Scientist: The target is the outer membrane chaperone OmpH: MNRFLMLLPLALLATVPHAQQSKNRVGLVNVQSVIKSMSGSKTYLDLNAKSSSDLKARQAALQTLATKAARGGAADRAALTKAQQDYAKARDSYVKQIEAAFKPLATKMNTAVAKVAKTNGYSIVMDASVAAQTSLIVHANPGVDLTQAVIKEVK

The starting design is a 66-residue minibinder: DHKIYFLFGFLSPEEQERFMKFAEENPGDKKKIVRKMIEMYRAKGVDIDPEEVERILLELIEEINQ

The two are predicted to dock like this:
């Protein structure tokens, strides 16, 4: 009885899947949408917002201090130098914190993207927003947008 | 044995900003932009053949934009 099931494999061989033949396809993922959907993304998103606001405020203060230093004395130049050093320290600290918060999100997302891409026969997956902003991909078929599939996979 | 390449989703916000500035400085030069992207991913330790990936990516990008 089970030996008659061996004849079915010949029919399956005649319908060989072409998924391996489509490995040269580009898929798109909106990385920010995936990150926003992920458990544990709050620390990363909060750090990005905080760093952007704080560094913008520090740059505005630096512009004011530079104007004062241009027409002032040694104390005004020292204040500018200190603020420049404080800005560099704050920027470097934010970079480290943001990358540390990003790394576990990136690991989960890359695992999810790999699974979705393999299942759907994609060779390369790009961030949709970066591809669009650089004009590498201007208009894409909706069928190459993997964002929702990746969101489901990371949950 | 084909590799699956995950581009852009691996770059930090600062890396993406640096790449975007490079793209603005080289408007319309898709080959330079793709090379820079591959260089940045290789610097992060992603195992890519740079010439193979550049060729494949430029061909697929052209196909998608049609």
């Amino acid at each position: 009885m089970n030996r008659f099931l061996m004849l079915l494999p010949l029919a399956l061989l005649a319908t060989v899947p072409h998924a391996q033949q489509s490995k040269n396809r580009v898929g798109l993922v909106n990385v920010q949408s995936v990150i926003k959907s992920m458990s544990g993304s709050k620390t990363y998103l909060d750090l990005n917002a905080k760093s952007s606001s704080d560094l913008k405020a520090r740059q505005a203060a630096l512009q004011t201090l530079a104007t004062k230093a241009a027409r002032g004395g040694a104390a005004d130049r020292a204040a500018l130098t200190k603020a420049q050093q404080d800005y560099a320290k704050a920027r470097d600290s934010y970079v480290k914190q943001i990358e540390a918060a990003f790394k576990p999100l990136a690991t989960k997302m890359n695992t999810a993207v790999a699974k979705v891409a393999k299942t759907n026969g994609y060779s390369i997956v790009m961030d949709a927003s970066v591809a669009a902003q650089t004009s590498l991909i201007v208009h894409a078929n909706p069928g190459v947008d993997l964002t929702q599939a990746v969101i489901k996979e990371v949950k | 044995d084909h590799k699956i390449y995950f581009l852009f989703g691996f770059l930090s916000p600062e890396e993406q900003e640096r790449f975007m500035k490079f793209a603005e400085e080289n408007p319309g030069d898709k080959k330079k932009i793709v090379r820079k992207m591959i260089e940045m991913y290789r610097a992060k330790g992603v195992d890519i053949d740079p010439e193979e990936v550049e060729r494949i990516l430029l061909e697929l990008i052209e196909e998608i934009n049609q």

Where does it sit?

Colleague: The binder's N-terminal loop makes backbone hydrogen bonds with target S123 and V125, while its helices cover target I124, M126, V130, T134 and L136. All structures and outcomes here are computed, not measured.

Scientist: Binder K3 grazes target S123, while Y5 bonds to the backbone of target S123 and V125 and touches I124. Would you expect K3R/Y5N to destabilise the complex?

Colleague: No, predicted stability stays about the same. The pose shifts, and N5 keeps only the S123 bond. New contacts with target L10, L13, A14 and V16 may compensate.

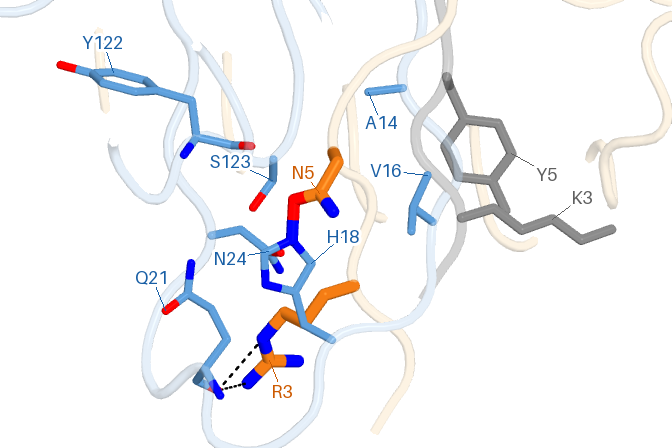
K3R/Y5N near target V16, N24 and S123, with old side chains gray, new ones orange and target residues blue. These views use one predicted model apiece and draw its polar contacts as dashes; the description keeps to bonds found in a majority of the models.

Scientist: Binder G9 brushes target F102 and N110, and N65 bonds to the backbone of target L136 and V138. True or false: G9I/N65Y binds less well.

Colleague: False; it is predicted to bind about as well. I9 meets target M109 and N110, and Y65 meets I137, so packing may offset the lost hydrogen bonds.

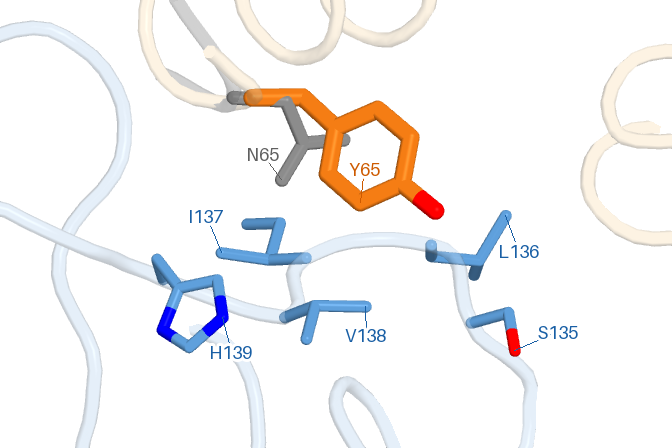
N65Y beside target L136, I137 and V138.

Scientist: Binder Q16 lightly touches target D127 and V130. Is Q16Y predicted to strengthen or weaken binding?

Colleague: Neither. The pose shifts, but the tyrosine only skims target V130 and Q133, probably burying too little surface to matter.

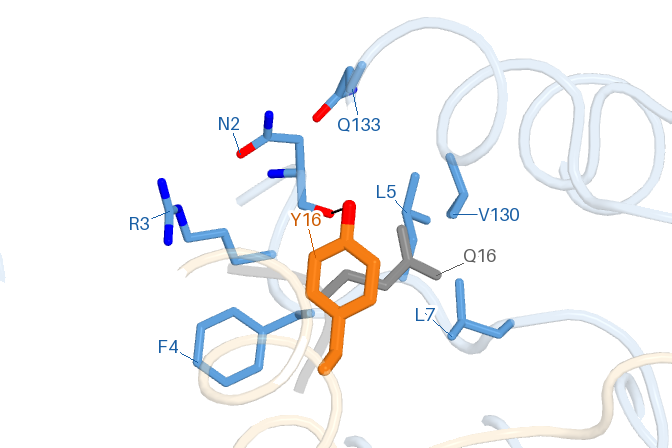
Q16Y near target V130 and Q133.

Scientist: Binder G9 just reaches target F102 and N110, and I56 rests on I124. Gain, loss or no change from G9Y/I56L?

Colleague: Essentially no predicted change. In a shifted pose, Y9 only grazes target L8, and L56 seems to do the isoleucine's job on I124.

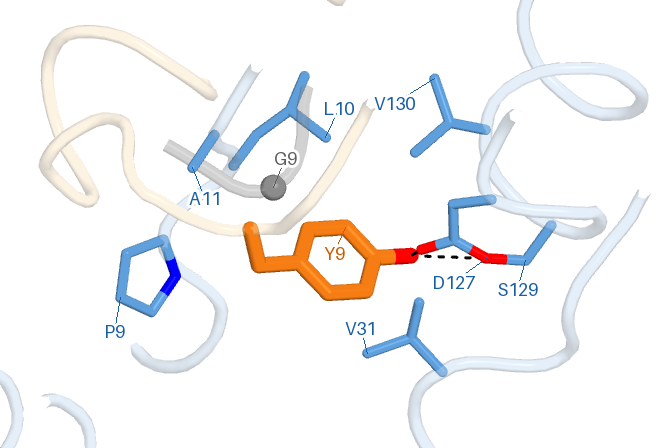
G9Y with target V31, D127 and V130.

Scientist: Binder F6 lies against target V113 and V125, and F8 against V130. How does F6N/F8V affect the thermodynamic favourability of binding?

Colleague: It is predicted to go up, so this becomes the parent sequence. N6 still touches V113 and hydrogen-bonds to the backbone of target N110. V8 nestles among target M109, V113, V125 and M126. An amide for the backbone and a compact hydrophobe for the pocket plausibly both help, though their effects aren't separated.

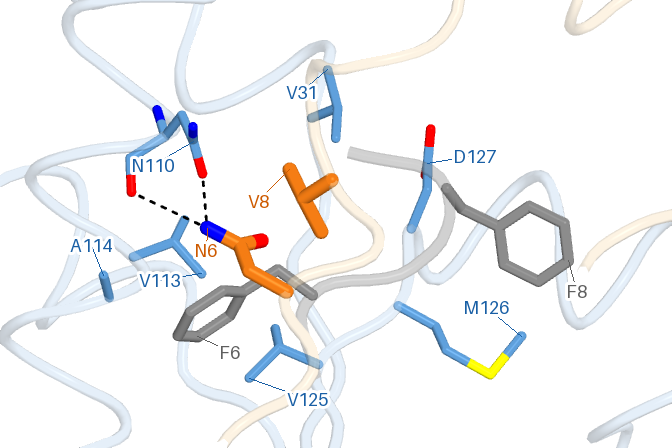
F6N/F8V among target N110, V113, V125 and M126.

Scientist: Binder Y5 and L7 pair with the target backbone and both cover target I124. Is Y5L/L7V an improvement or a regression?

Colleague: A predicted regression. The pose shifts, L5 loses the bond to target V125, V7 leaves I124, and binder N6 loses its bond to N110. The smaller side chains may seat the loop less securely.

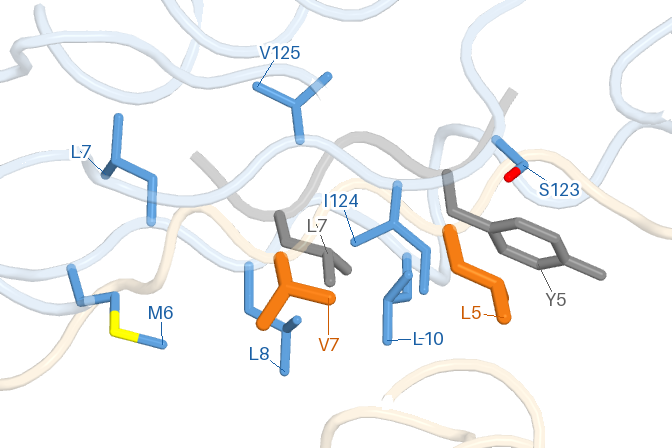
Y5L/L7V along target S123, I124 and V125.

Scientist: Binder I56 touches target N24 and I124, while E59 has no lasting contact. Would you expect I56L/E59L to destabilise the complex?

Colleague: No, modelled stability is similar. L56 keeps both partners and L59 finds none, which probably explains it.

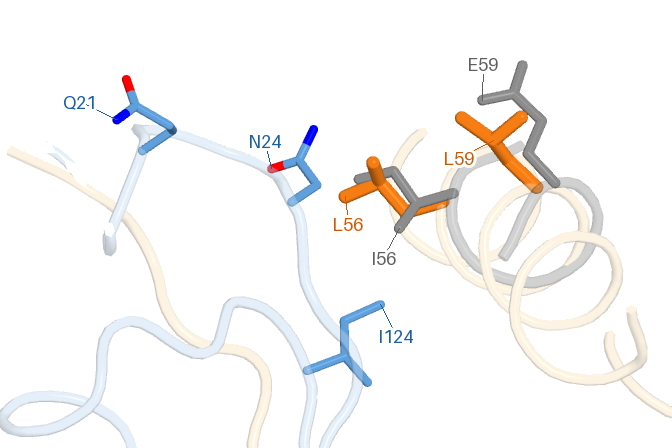
I56L/E59L near target N24 and I124.

Scientist: Binder N6 bonds to target N110's backbone and touches V113. True or false: N6E binds less well than the parent sequence.

Colleague: True, in the prediction. E6 has no steady partner, the pose shifts, and binder Y5 and L7 lose their bonds to target V125. Glutamate's charged side chain cannot donate a hydrogen bond and is probably costly to bury here.

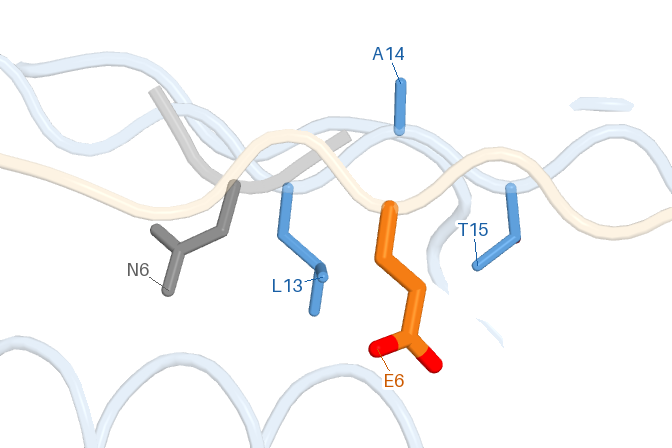
N6E with target L13, A14 and T15.

Scientist: Besides that N6 contact, binder P13 sits against target Y44, I98 and F102. Does N6G/P13M strengthen or weaken binding?

Colleague: It is predicted to weaken it. G6 merely brushes target V125, and M13 target N48. Binder V8 picks up contacts, but apparently not enough to replace those lost at the mutated positions.

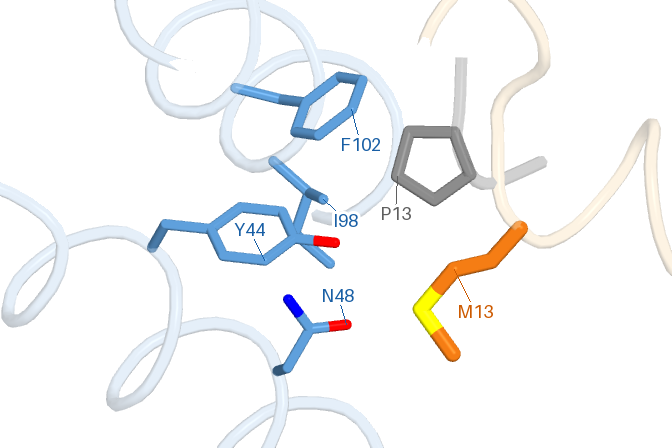
P13M near target Y44, N48, I98 and F102.

Scientist: Binder N6 holds target N110, while G9 skims F102, A106 and M109. Gain, loss or no change from N6I/G9L?

Colleague: A predicted loss. I6 contacts target V113, A114 and V125, while L9 hardly engages. Hydrophobic packing may not repay the missing hydrogen bond, though G9L could contribute.

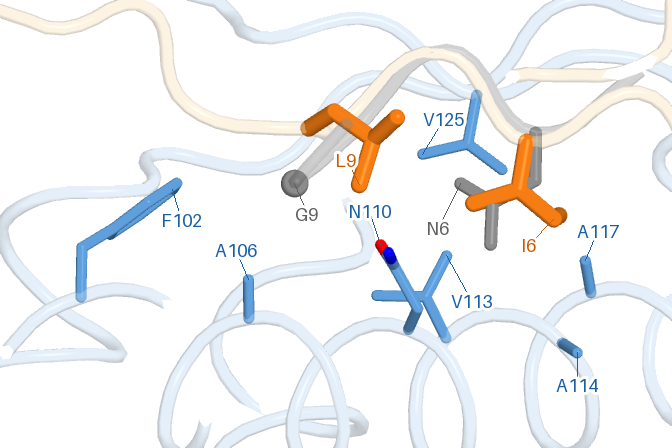
N6I/G9L among target F102, N110, V113 and V125.

Scientist: Binder R55 has no regular target partner. How does R55N affect the favourability of binding?

Colleague: It is essentially unaffected in the model, probably because N55 stays out of the interface too.

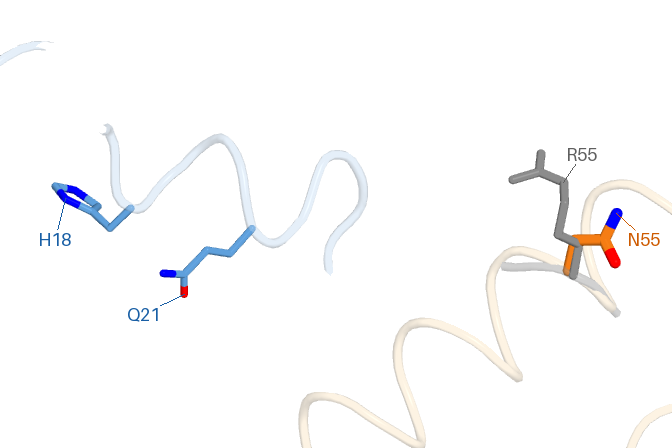
R55N with target H18 and Q21.

Scientist: Binder M20 touches target V130 and Q133, and L60 touches target N24, R25 and V26. Is M20K/L60A an improvement or a regression?

Colleague: A predicted improvement, and the new parent sequence. K20 keeps Q133 and A60 keeps V26. Binder V8 gains target V31 and D127, and binder V53 gains I124, while other contacts lapse. Alanine may let its helix settle differently, but the contacts give no clear explanation, and neither mutation can be credited alone.

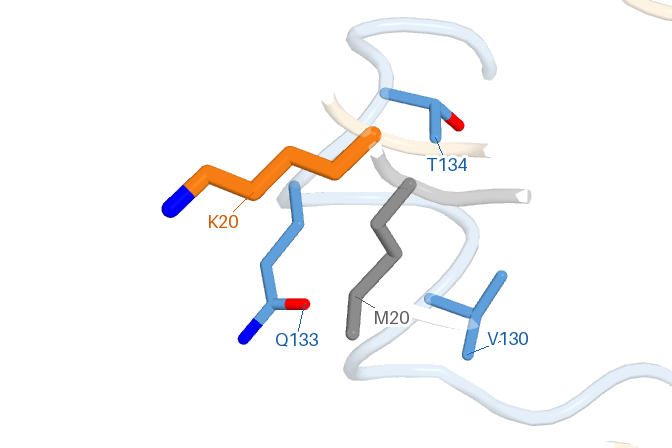
M20K beside target V130, Q133 and T134.

Scientist: Binder I4 rests on target A117 and K118, and N6 hydrogen-bonds to N110. Would you expect I4L/N6W to destabilise the complex?

Colleague: Yes, that is the prediction. L4 keeps only K118. W6 lies against target N110, V113 and A114 without the asparagine's bonds, suggesting that bulk is a poor substitute, although I4L may share the blame.

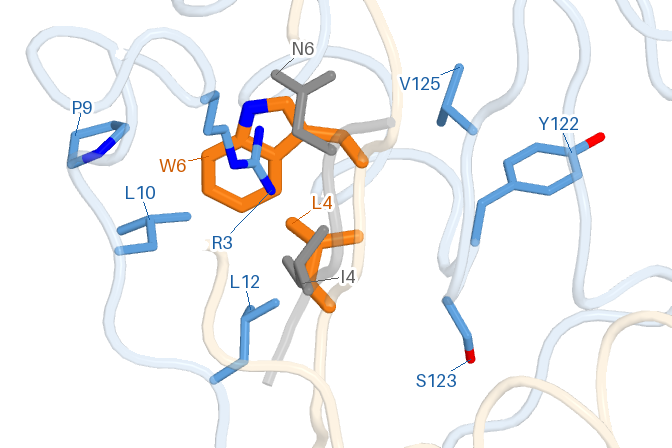
I4L/N6W with target Y122, S123 and V125.

Scientist: Binder H2 touches target K23, and K30 leans on target L136. True or false: H2S/K30L binds less well.

Colleague: False; predicted binding is comparable. S2 loses its contact, while L30 keeps L136, presumably standing in for lysine's hydrocarbon stem.

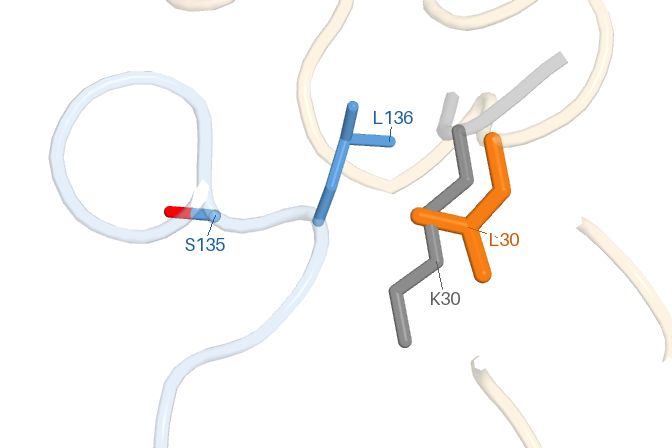
K30L beside target S135 and L136.

Scientist: Binder Q16 grazes target V130, and L57 contacts target V26, I124 and M126. Does Q16D/L57V strengthen or weaken binding?

Colleague: Neither; predicted binding stays about the same. D16 sits near the like-charged target D127, and V57 loses V26. Both look unfavourable, but regained contacts with target V95, F102 and M109 may balance them.

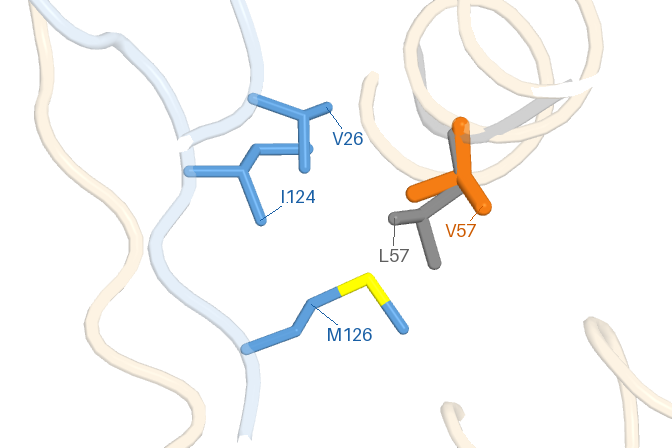
L57V near target V26, I124 and M126.

Scientist: Binder F19 covers target V130 and T134. Gain, loss or no change from F19L?

Colleague: A predicted gain, so it joins the parent sequence. L19 keeps only T134, but binder L7 gains target M126, and V8 trades target V31 and D127 for V29 and M109. The smaller side chain may let the loop fit its hydrophobic site better.

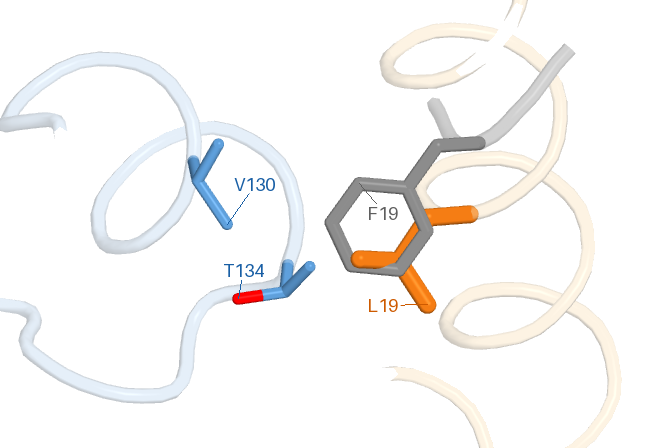
F19L beside target V130 and T134.

Scientist: Binder V8 sits among target V29, M109, V113, V125 and M126. How does V8Y affect the favourability of binding?

Colleague: It is predicted to go down. Y8 packs broadly and hydrogen-bonds to target N110, but binder N6 loses its hold on N110 and V113, and G9 loses a backbone bond to target D127. The ring probably displaces its neighbours.

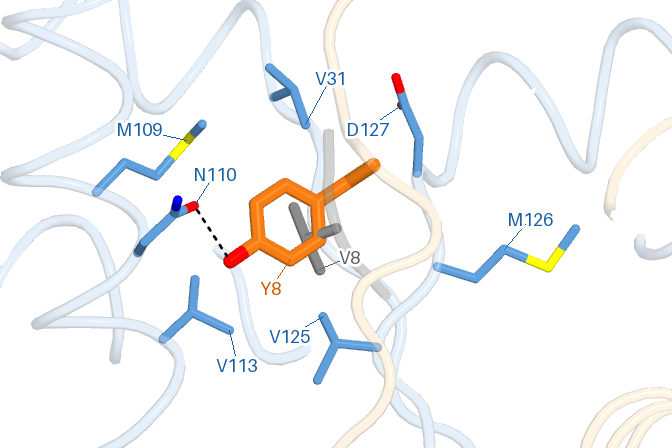
V8Y among target M109, N110, V113 and D127.

Scientist: Binder H2 now touches target G121 and bonds to Y122's backbone, while Q16 bonds to target S129 and touches V130. Is H2F/Q16L an improvement or a regression?

Colleague: A predicted regression. F2 lies on G121 and Y122, and L16 on V130, but both hydrogen bonds vanish, as does binder G9's bond to D127. Substitutions at these positions were tolerated before their bonds formed, so losing them is a plausible cause.

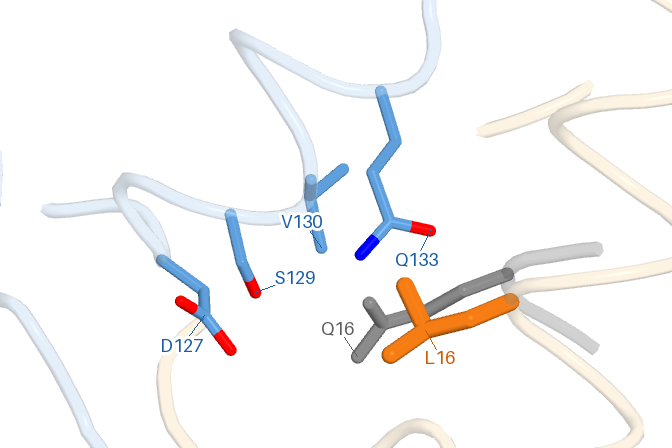
Q16L near target D127, S129 and V130.

Scientist: Which variant comes out best overall?

Colleague: F6N/F8V/F19L/M20K/L60A, which is predicted to bind far better than the start, with a confidently modelled interface. Its sequence is: DHKIYNLVGFLSPEEQERLKKFAEENPGDKKKIVRKMIEMYRAKGVDIDPEEVERILLEAIEEINQ

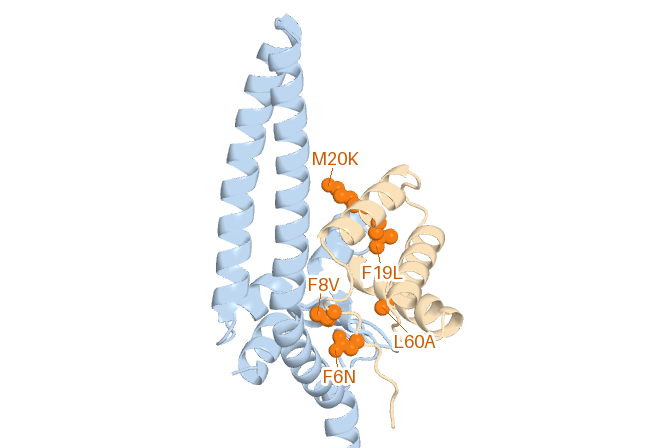
The final complex, with the target pale blue, the binder pale orange and side chains that differ from the start as orange spheres.

Scientist: So what does this target want from a binder?

Colleague: The predictions favour a loop whose backbone, at binder Y5 and L7, pairs with target S123 and V125. They favour asparagine at position 6, bonding to target N110, and a compact valine at 8 in the hydrophobic pocket. Leucine suits position 19 better than phenylalanine, and K20 with A60 is favoured as a pair. Hydrophobic helix residues, including binder I33, M37, L57 and I61, cover target I124, M126 and L136, with polar H2 and Q16 adding hydrogen bonds.

Binder positions 55 and 59 appear tolerant. The predictions argue against glutamate at 6 and tyrosine at 8. Less certainly, because those mutations come in pairs, they also discourage glycine or hydrophobes at 6, shrinking 5 and 7 together, and making both 2 and 16 nonpolar.